# Reading a designed interface on a YrhA family protein, mutation by mutation

The surface that this binder covers has two characters. One part is strand edge, where exposed backbone can pair with a strand from a partner. The other is greasy: side chains from the strands and from a nearby helix form a hydrophobic patch, with a few charged and polar groups around it. The target is a YrhA family protein from Bacillales, and the binder is an 84-residue minibinder.

Target sequence: MFVQVIDITSVNAIEFNGIYLYGIDPDDNYLDIIENNEIWHEVEENKKYLFLGDGNISWYVWDSEIDEFQVLDKPSGEVMETFESCNTMLIEALQTAIN

Starting binder sequence: QIVTGPPILELLLNQRKKGATKTAKFFKGKDDTITLTITKKKDGTIIIKGTETTKDKTETFTYTVPKDEIVILRVNFNLVLKLN

In silico complex, binder last:
Amino acid sequence: MFVQVIDITSVNAIEFNGIYLYGIDPDDNYLDIIENNEIWHEVEENKKYLFLGDGNISWYVWDSEIDEFQVLDKPSGEVMETFESCNTMLIEALQTAIN
Amino acid sequence: QIVTGPPILELLLNQRKKGATKTAKFFKGKDDTITLTITKKKDGTIIIKGTETTKDKTETFTYTVPKDEIVILRVNFNLVLKLN
């Protein structure tokens, strides 16, 4: 079995096929987790969330009230999928972008 | 206090459908960006072209992966949220 591994280290933010995963103090503000959450939190219903990413049809969040990672539908805000782990949520998001 | 998952994301590039090239950008820090283009050709070959751009230089690399080989993109994603 032949396996090639491509390693990319020290990644702060990611943009992939219409999915944006926020980072801390990146070069571009549109990828900054603090700046984006300040914008999202202008809507009161969103203040319970930490927004971790923004996709074509989904938001990727942590629900601070119930300690749960969630994929939310755009624009309804309906919870489409839940995860106990941030890592699992982000892998599914990016794998979908690859496919 | 914000909880995150592990910082390493492993992505299976073999699941890429044949067709158009897809582009990923990885931001590593001040003036350090990697752009990958991923193309799965009709014969199943995967071509991955990368460009790393820093303040002073640009470097390129290419991986050609036969259809019967597995290719994994492993990303160390530094979304660090403090735990107590």

No binding has been measured here: the structures are models, and whether each mutation helps, hurts or changes nothing is also a computed judgement.

In the starting model, binder residues 70 to 78 run along target residues Phe2 to Val11, and binder Lys25 and Phe27 pair with target Asn12, Ala13 and Glu15. Binder Leu9 and Leu11 cover the target helix around Ile91 and Leu94. Each design below is compared with the template, meaning the best design so far.

## Mutations at Lys22, Tyr63, Val75 and Phe77

This design combines lysine 22 to arginine, tyrosine 63 to tryptophan, valine 75 to phenylalanine and phenylalanine 77 to lysine. It is predicted to be strongly deleterious, so the template stays. In the template, Phe77 sits in a hydrophobic pocket formed by target Val11, Ile14, Leu21 and Leu90, and Val75 touches Val11. The model of the new complex is too uncertain to read contacts from. A charged lysine in that greasy pocket is a likely problem, but the four mutations are not separated.

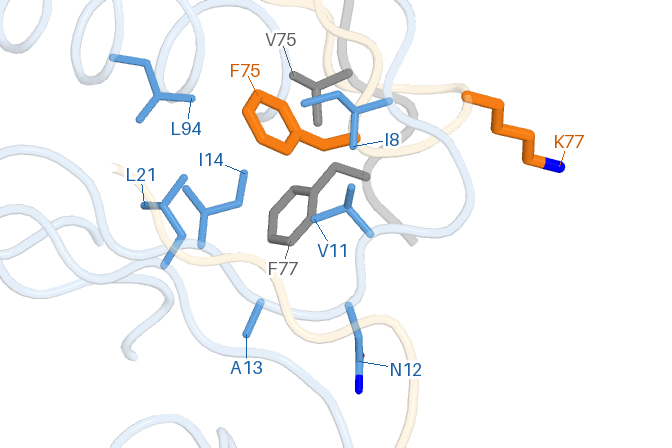
Phenylalanine 77 to lysine and valine 75 to phenylalanine, laid onto the earlier pose near target Val11, Ile14 and Leu21, with the old side chains gray, the new ones orange and the target blue. These views use one predicted model apiece and draw its polar contacts as dashes; the text goes by what most predictions agree on, which may be fewer bonds.

## Phenylalanine 26 to leucine

Changing phenylalanine 26 to leucine is predicted to be neutral, and the template is kept. Both side chains pack against target Ile8, Val11 and Ile14. Leucine is smaller but still hydrophobic, which probably explains why so little changes.

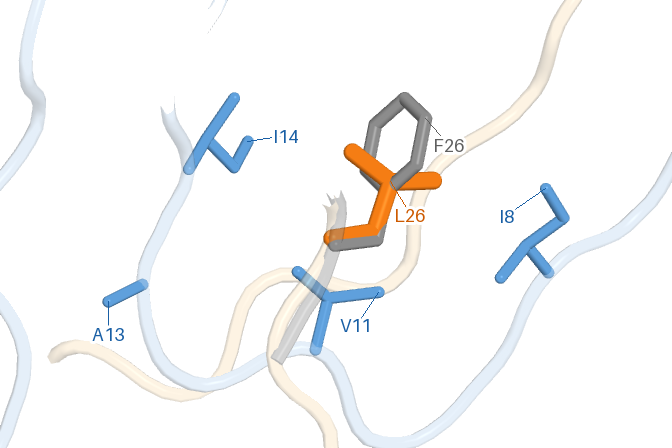
Phenylalanine 26 to leucine beside target Ile8, Val11, Ala13 and Ile14.

## Mutations at Leu13, Phe27, Tyr63 and Glu69

Here leucine 13 becomes phenylalanine, phenylalanine 27 leucine, tyrosine 63 histidine and glutamate 69 leucine. Predicted binding is much weaker, and none of the four is carried forward. Most direct packing survives: Leu27 still covers target Ala13 and Leu31, and even reaches Pro26 and Asp28. The clearest loss is at Glu69, whose hydrogen bond to target Gln4 is gone because leucine has no polar group to make it. That may contribute, though it hardly accounts for so large a drop.

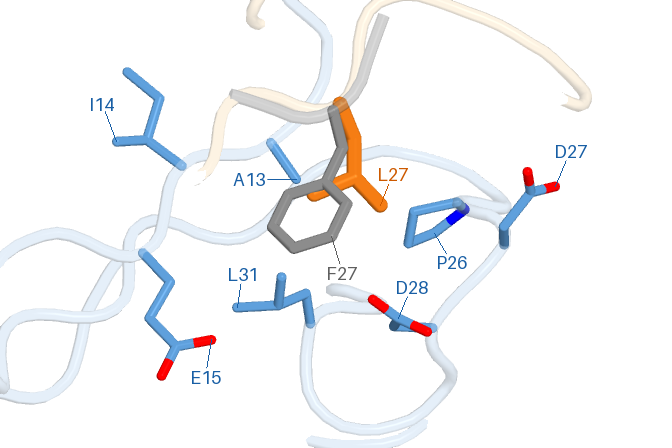
Phenylalanine 27 to leucine near target Ala13, Pro26, Asp28 and Leu31.

## Mutations at Lys28, Val71, Arg74 and Val75

The next design carries lysine 28 to glutamate, valine 71 to lysine, arginine 74 to isoleucine and valine 75 to alanine. It scores far below the template, which remains in place. Arg74 normally forms a salt bridge with target Asp7, while Val71 packs on target Ile6. Isoleucine cannot replace that charge pairing, a plausible part of the failure. The new complex has no dependable modelled pose, so the blame cannot be divided.

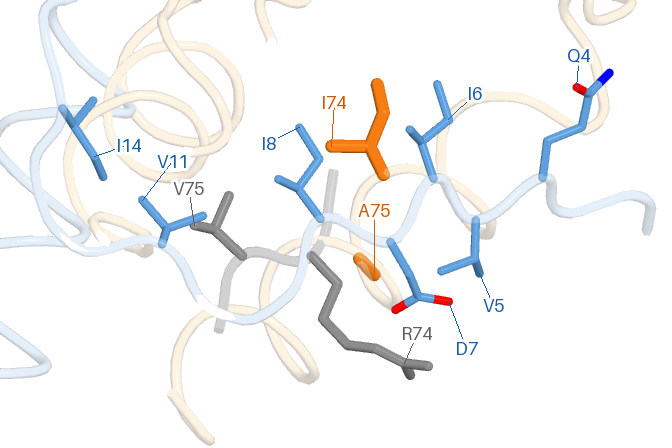
Arginine 74 to isoleucine and valine 75 to alanine, laid onto the earlier pose near target Val5, Asp7 and Val11.

## Phenylalanine 77 to tyrosine

With phenylalanine 77 to tyrosine as its only mutation, this design is a better predicted binder and becomes the new template. Tyr77 keeps the packing on target Val11, Asn12, Ile14, Leu21 and Leu90, giving up only Ala13. Its side chain also hydrogen-bonds to the backbone of target Tyr22. The likely gain is a polar contact added without losing the aromatic ring.

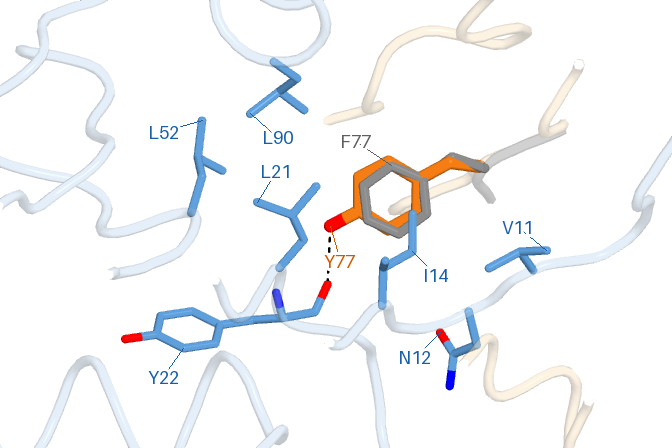
Phenylalanine 77 to tyrosine among target Val11, Ile14, Leu21, Tyr22 and Leu90.

## Mutations at Glu10, Phe26, Asn76 and Val80

This design has glutamate 10 to leucine, phenylalanine 26 to tyrosine, asparagine 76 to leucine and valine 80 to isoleucine. It is predicted to be strongly deleterious, and the Tyr77 template stands. Before the change, Phe26 packs on target Ile8, Val11 and Ile14, and Asn76 pairs through its backbone with Ile8 and Val11. Glu10 and Val80 make only marginal contact. A tyrosine hydroxyl may fit poorly among the hydrophobic neighbors of residue 26, but the modelled pose is unreliable and the cause stays open.

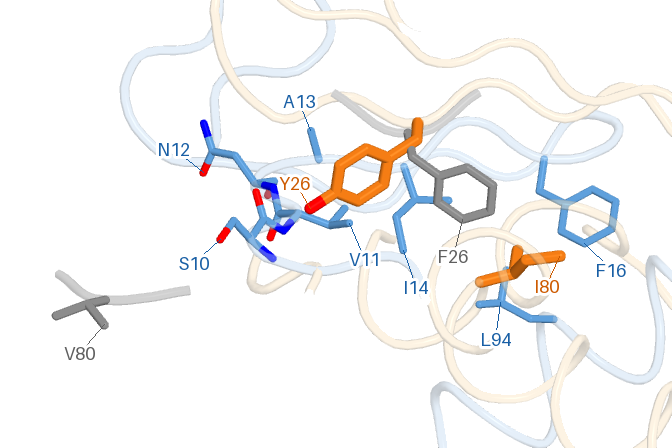
Phenylalanine 26 to tyrosine and valine 80 to isoleucine, laid onto the earlier pose near target Val11, Ile14 and Phe16.

## Mutations at Leu12, Phe27, Ile34 and Ile48

Leucine 12 to valine, phenylalanine 27 to alanine, isoleucine 34 to valine and isoleucine 48 to leucine are tested together. The result scores far below the template and is set aside. Three of these mutations swap one hydrophobic residue for a similar one. Alanine at 27 is more drastic, since it removes most of the side chain that packs on target Ala13 and Leu31. That lost bulk may matter most, but no trustworthy pose is available to confirm it.

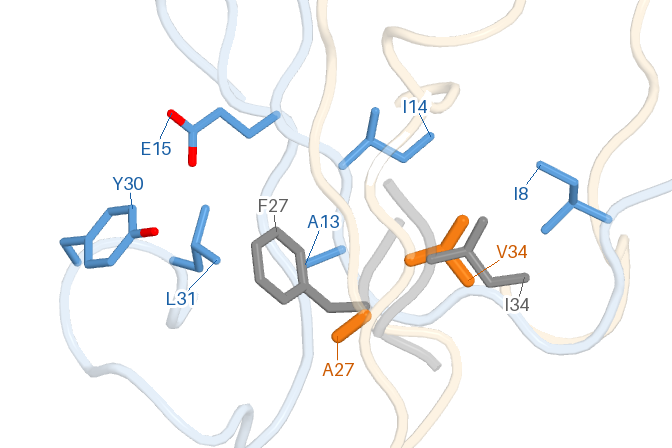
Phenylalanine 27 to alanine and isoleucine 34 to valine, laid onto the earlier pose near target Ile8, Ala13 and Leu31.

## Mutations at Ile8, Leu12 and Leu79

Isoleucine 8 to methionine, leucine 12 to aspartate and leucine 79 to proline together are predicted to be beneficial, and all three enter the template. The contacts do not explain why. Residue 12 keeps its backbone hydrogen bond to target Gln95, which does not depend on the side chain. Met8 loses a backbone hydrogen bond to target Asn87, and Pro79 still packs on Gly23 and Ile24 but no longer on Ile33.

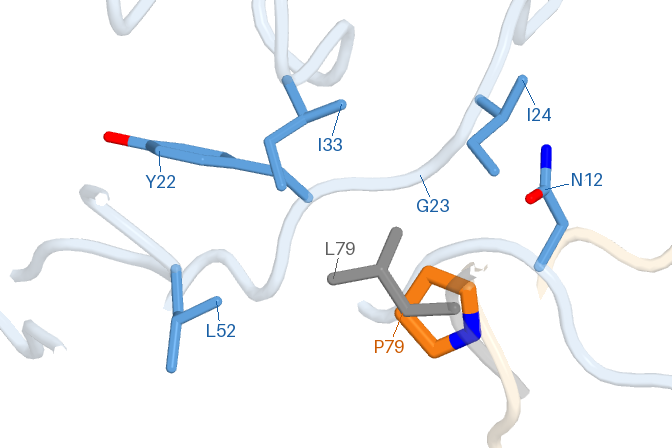
Leucine 79 to proline near target Gly23, Ile24 and Ile33.

## Alanine 24 to threonine

Alanine 24 to threonine is predicted to be deleterious, so alanine is retained. Both residues pack on target Phe16. Around them, binder Leu11 and Phe26 gain contact with Phe16, while Leu11 loses target Ile98. Threonine is larger and more polar, and may suit this spot beside an aromatic ring less well.

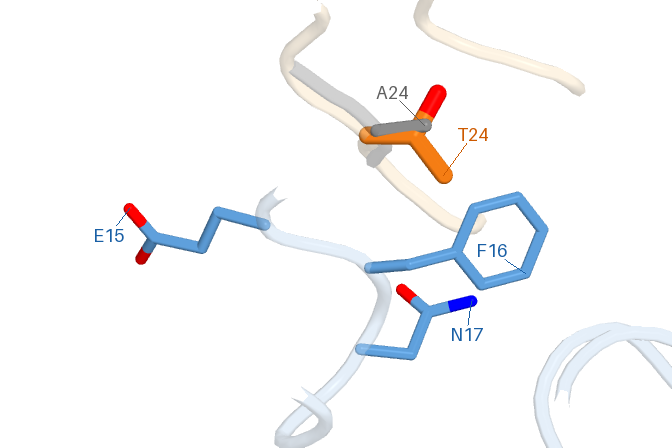
Alanine 24 to threonine beside target Glu15, Phe16 and Asn17.

## Mutations at Gln15, Arg16, Lys22 and Ile70

This design joins glutamine 15 to alanine, arginine 16 to isoleucine, lysine 22 to arginine and isoleucine 70 to glycine. Its predicted binding is stronger, and it becomes the template. Ile16 now packs on target Ile98. Arg22 does too, and its side chain hydrogen-bonds to the backbone of Ala97, Ile98 and Asn99. Gly70 gives up packing on Met1 and Val3 but keeps its backbone pairing with Phe2 and Gln4. The new contacts at the end of the target helix probably outweigh that loss, although the mutations are not tested singly.

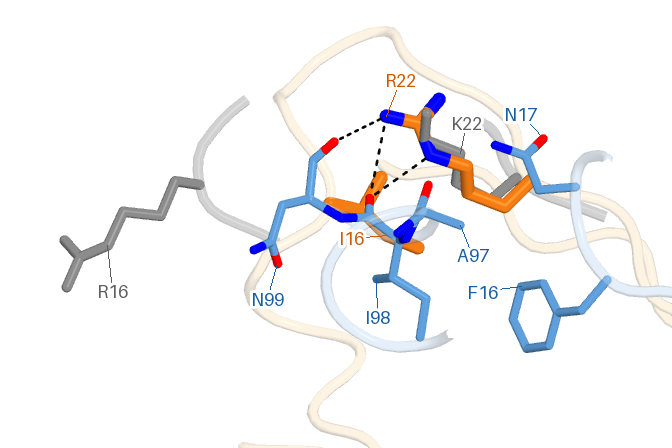
Lysine 22 to arginine and arginine 16 to isoleucine near target Asn17, Ala97, Ile98 and Asn99.

## Mutations at Leu11, Lys17, Ile72 and Tyr77

Leucine 11 to methionine, lysine 17 to threonine, isoleucine 72 to histidine and tyrosine 77 to isoleucine make a poorer predicted binder, and the template is unchanged. Thr17 gains a hydrogen bond to the backbone of target Asn99, and His72 keeps its strand pairing. Ile77, however, packs only on target Ile14 and loses the hydrogen bond to Tyr22. Losing the aromatic ring and its hydroxyl is the likeliest reason, though not an isolated one.

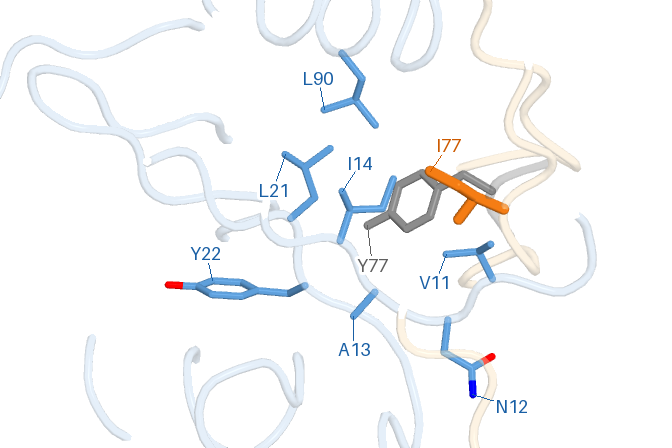
Tyrosine 77 to isoleucine near target Val11, Ile14, Leu21, Tyr22 and Leu90.

## Threonine 4 to isoleucine

On its own, threonine 4 to isoleucine is predicted to be neutral and is not carried forward. Thr4 has no lasting contact with the target, and Ile4 only grazes Leu50. With so little new contact, little effect is expected.

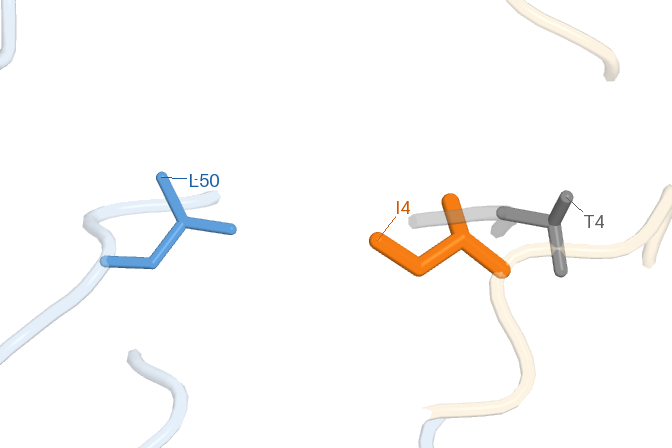
Threonine 4 to isoleucine near target Leu50.

## Mutations at Asp12, Lys25, Leu36 and Leu73

Aspartate 12 to asparagine, lysine 25 to leucine, leucine 36 to proline and leucine 73 to phenylalanine are combined here. Predicted binding is far weaker, and the template holds. Lys25 forms a salt bridge with target Asp28 in the template, and Leu73 packs on Ile6, Ile8 and Phe16. Leucine at 25 cannot keep the charge pairing, which may hurt. Proline within a binder strand is another suspect, and the unsettled model cannot choose between them.

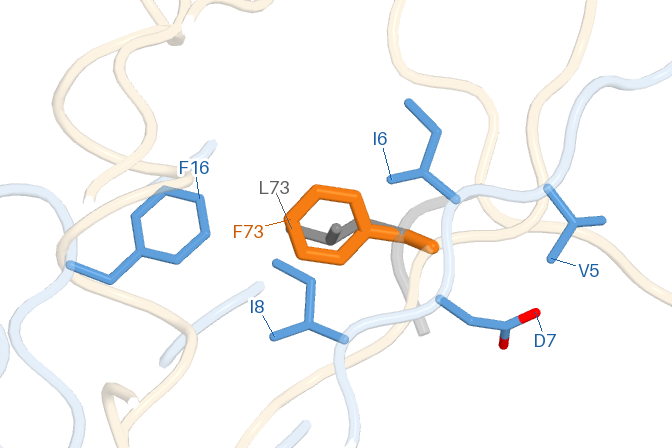
Leucine 73 to phenylalanine, laid onto the earlier pose near target Ile6, Ile8 and Phe16.

## Mutations at Asp12, Ala15, Val65 and Glu69

This design contains aspartate 12 to threonine, alanine 15 to phenylalanine, valine 65 to glutamine and glutamate 69 to isoleucine. It scores below the template and is dropped. Gln65 gains packing on target Gln4, and Thr12 keeps the backbone hydrogen bond to Gln95. Ile69 still packs on Phe2 but cannot make glutamate's hydrogen bond to Gln4. That lost polar contact is a reasonable partial explanation.

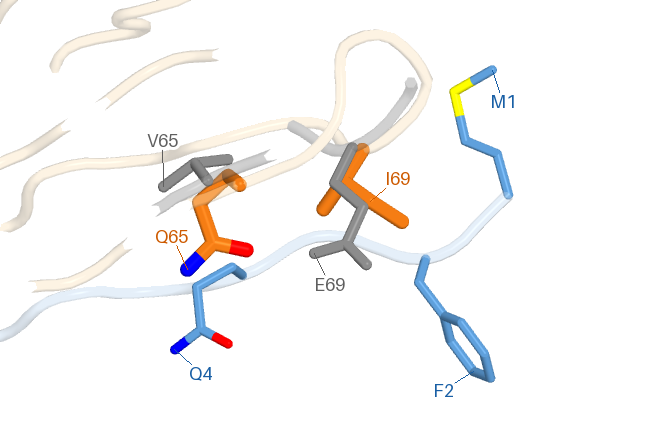
Glutamate 69 to isoleucine and valine 65 to glutamine near target Met1, Phe2 and Gln4.

## Mutations at Glu10, Ile16 and Tyr77

Glutamate 10 to tyrosine, isoleucine 16 to tyrosine and tyrosine 77 to valine together are predicted to be deleterious, so the template persists. Tyr10 remains marginal, and Tyr16 still packs on target Ile98. Val77 merely brushes Val11, Asn12 and Ile14, and the hydrogen bond to Tyr22 disappears. Valine is probably too small to fill the space left by tyrosine.

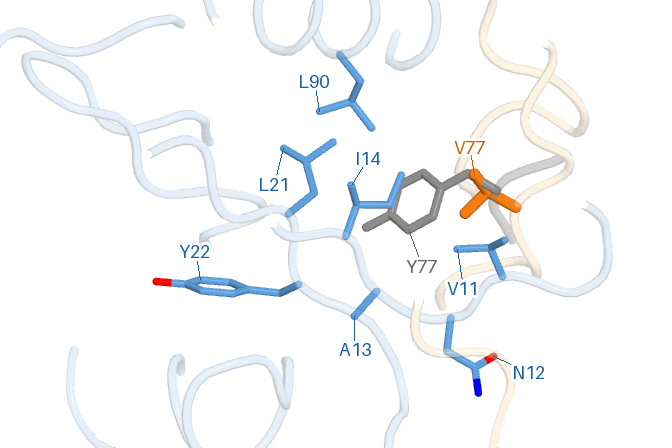
Tyrosine 77 to valine near target Val11, Ile14, Leu21, Tyr22 and Leu90.

## Mutations at Thr4, Pro7, Thr23 and Ile34

Threonine 4 to isoleucine returns alongside proline 7 to leucine, threonine 23 to isoleucine and isoleucine 34 to valine. The combination is predicted to be beneficial and becomes the template. Ile4 now packs on target Leu52, and Leu7 packs on Cys86 and Asn87, which Pro7 hardly reached. Ile23 keeps its backbone pairing with Asn17, while Val34 loses most of its contact with Ile8. Added hydrophobic contact at 4 and 7 may drive the gain, but the group is not dissected.

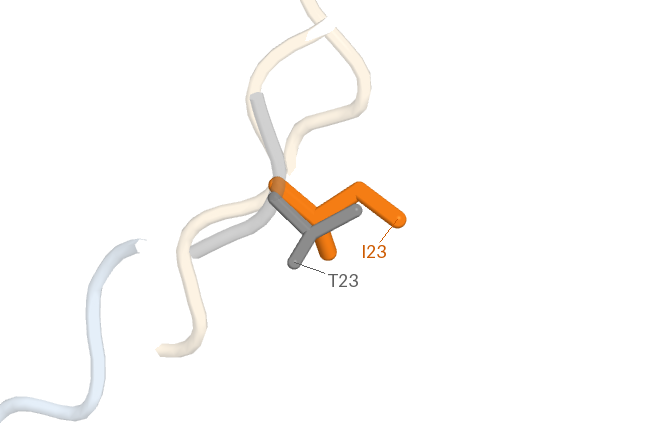
Threonine 23 to isoleucine, with no target residue close enough to be drawn.

## Phenylalanine 27 to glutamine

Phenylalanine 27 to glutamine is predicted to be neutral, and the template keeps phenylalanine. Gln27 retains the backbone pairing with target Asn12 and Ala13 and still packs on Ala13 and Leu31. Its side chain adds hydrogen bonds to Asp28 and to the backbone of Asp27 and Asp28. These polar contacts may simply offset the loss of the hydrophobic ring.

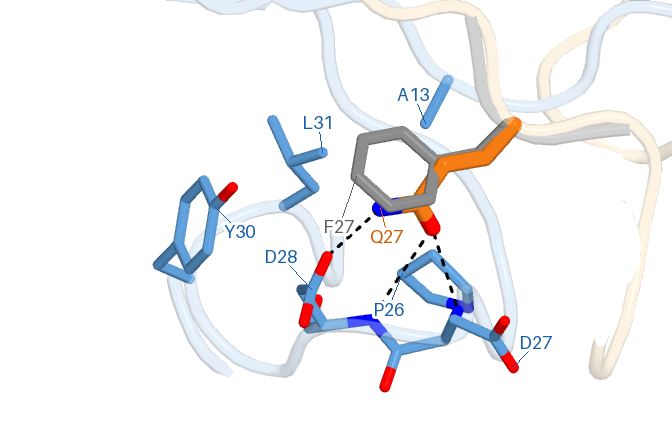
Phenylalanine 27 to glutamine near target Ala13, Asp27, Asp28 and Leu31.

## The best design

The best design is the template with Ile4, Leu7, Ile23 and Val34, built on the earlier accepted mutations. Its predicted binding is far stronger than that of the starting design.

Final binder sequence: QIVIGPLMLELDLNAIKKGATRIAKFFKGKDDTVTLTITKKKDGTIIIKGTETTKDKTETFTYTVPKDEGVILRVNYNPVLKLN

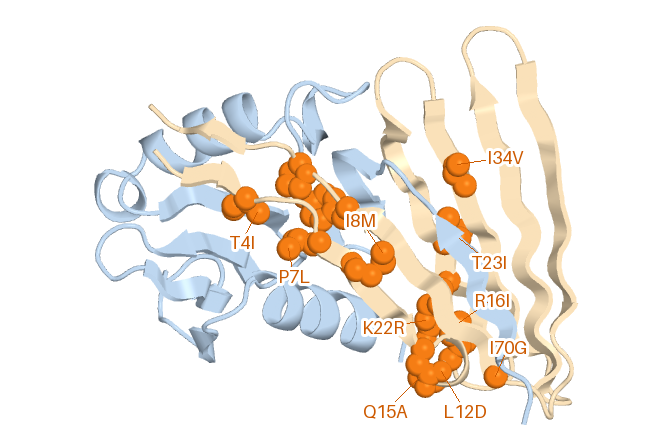
The whole final complex, with the target pale blue, the binder pale orange and the side chains that differ from the start shown as orange spheres.

## What this target wants from a binder

The predictions favor a binder that pairs its backbone with the target's strand edges and places hydrophobic side chains against the target's strands and helix. Position 77 gives the clearest lesson: tyrosine beats phenylalanine in a direct comparison, and designs with lysine, isoleucine or valine there all score lower, though alongside other mutations. It wants an aromatic ring with a hydroxyl.

Position 26 wants a hydrophobic side chain, with phenylalanine and leucine about equal; tyrosine appears only in a failed group. Position 27 accepts phenylalanine or glutamine, while alanine is suspect. Position 24 favors small alanine over threonine. Near the end of the target helix, arginine at 22 and isoleucine at 16 look favorable as part of a successful group, and so do isoleucine at 4 and leucine at 7 on other parts of the surface.

For charge and polarity, the safer course is to keep Arg74 opposite target Asp7, Lys25 near Asp28 and Glu69 beside Gln4. Every design that replaces one of them scores lower, though never as a single mutation. Glycine at 70 appears tolerable because the backbone pairing survives. The main things to avoid are a charge in the greasy pocket at 77, a side chain too small to fill it, and the loss of these polar partners.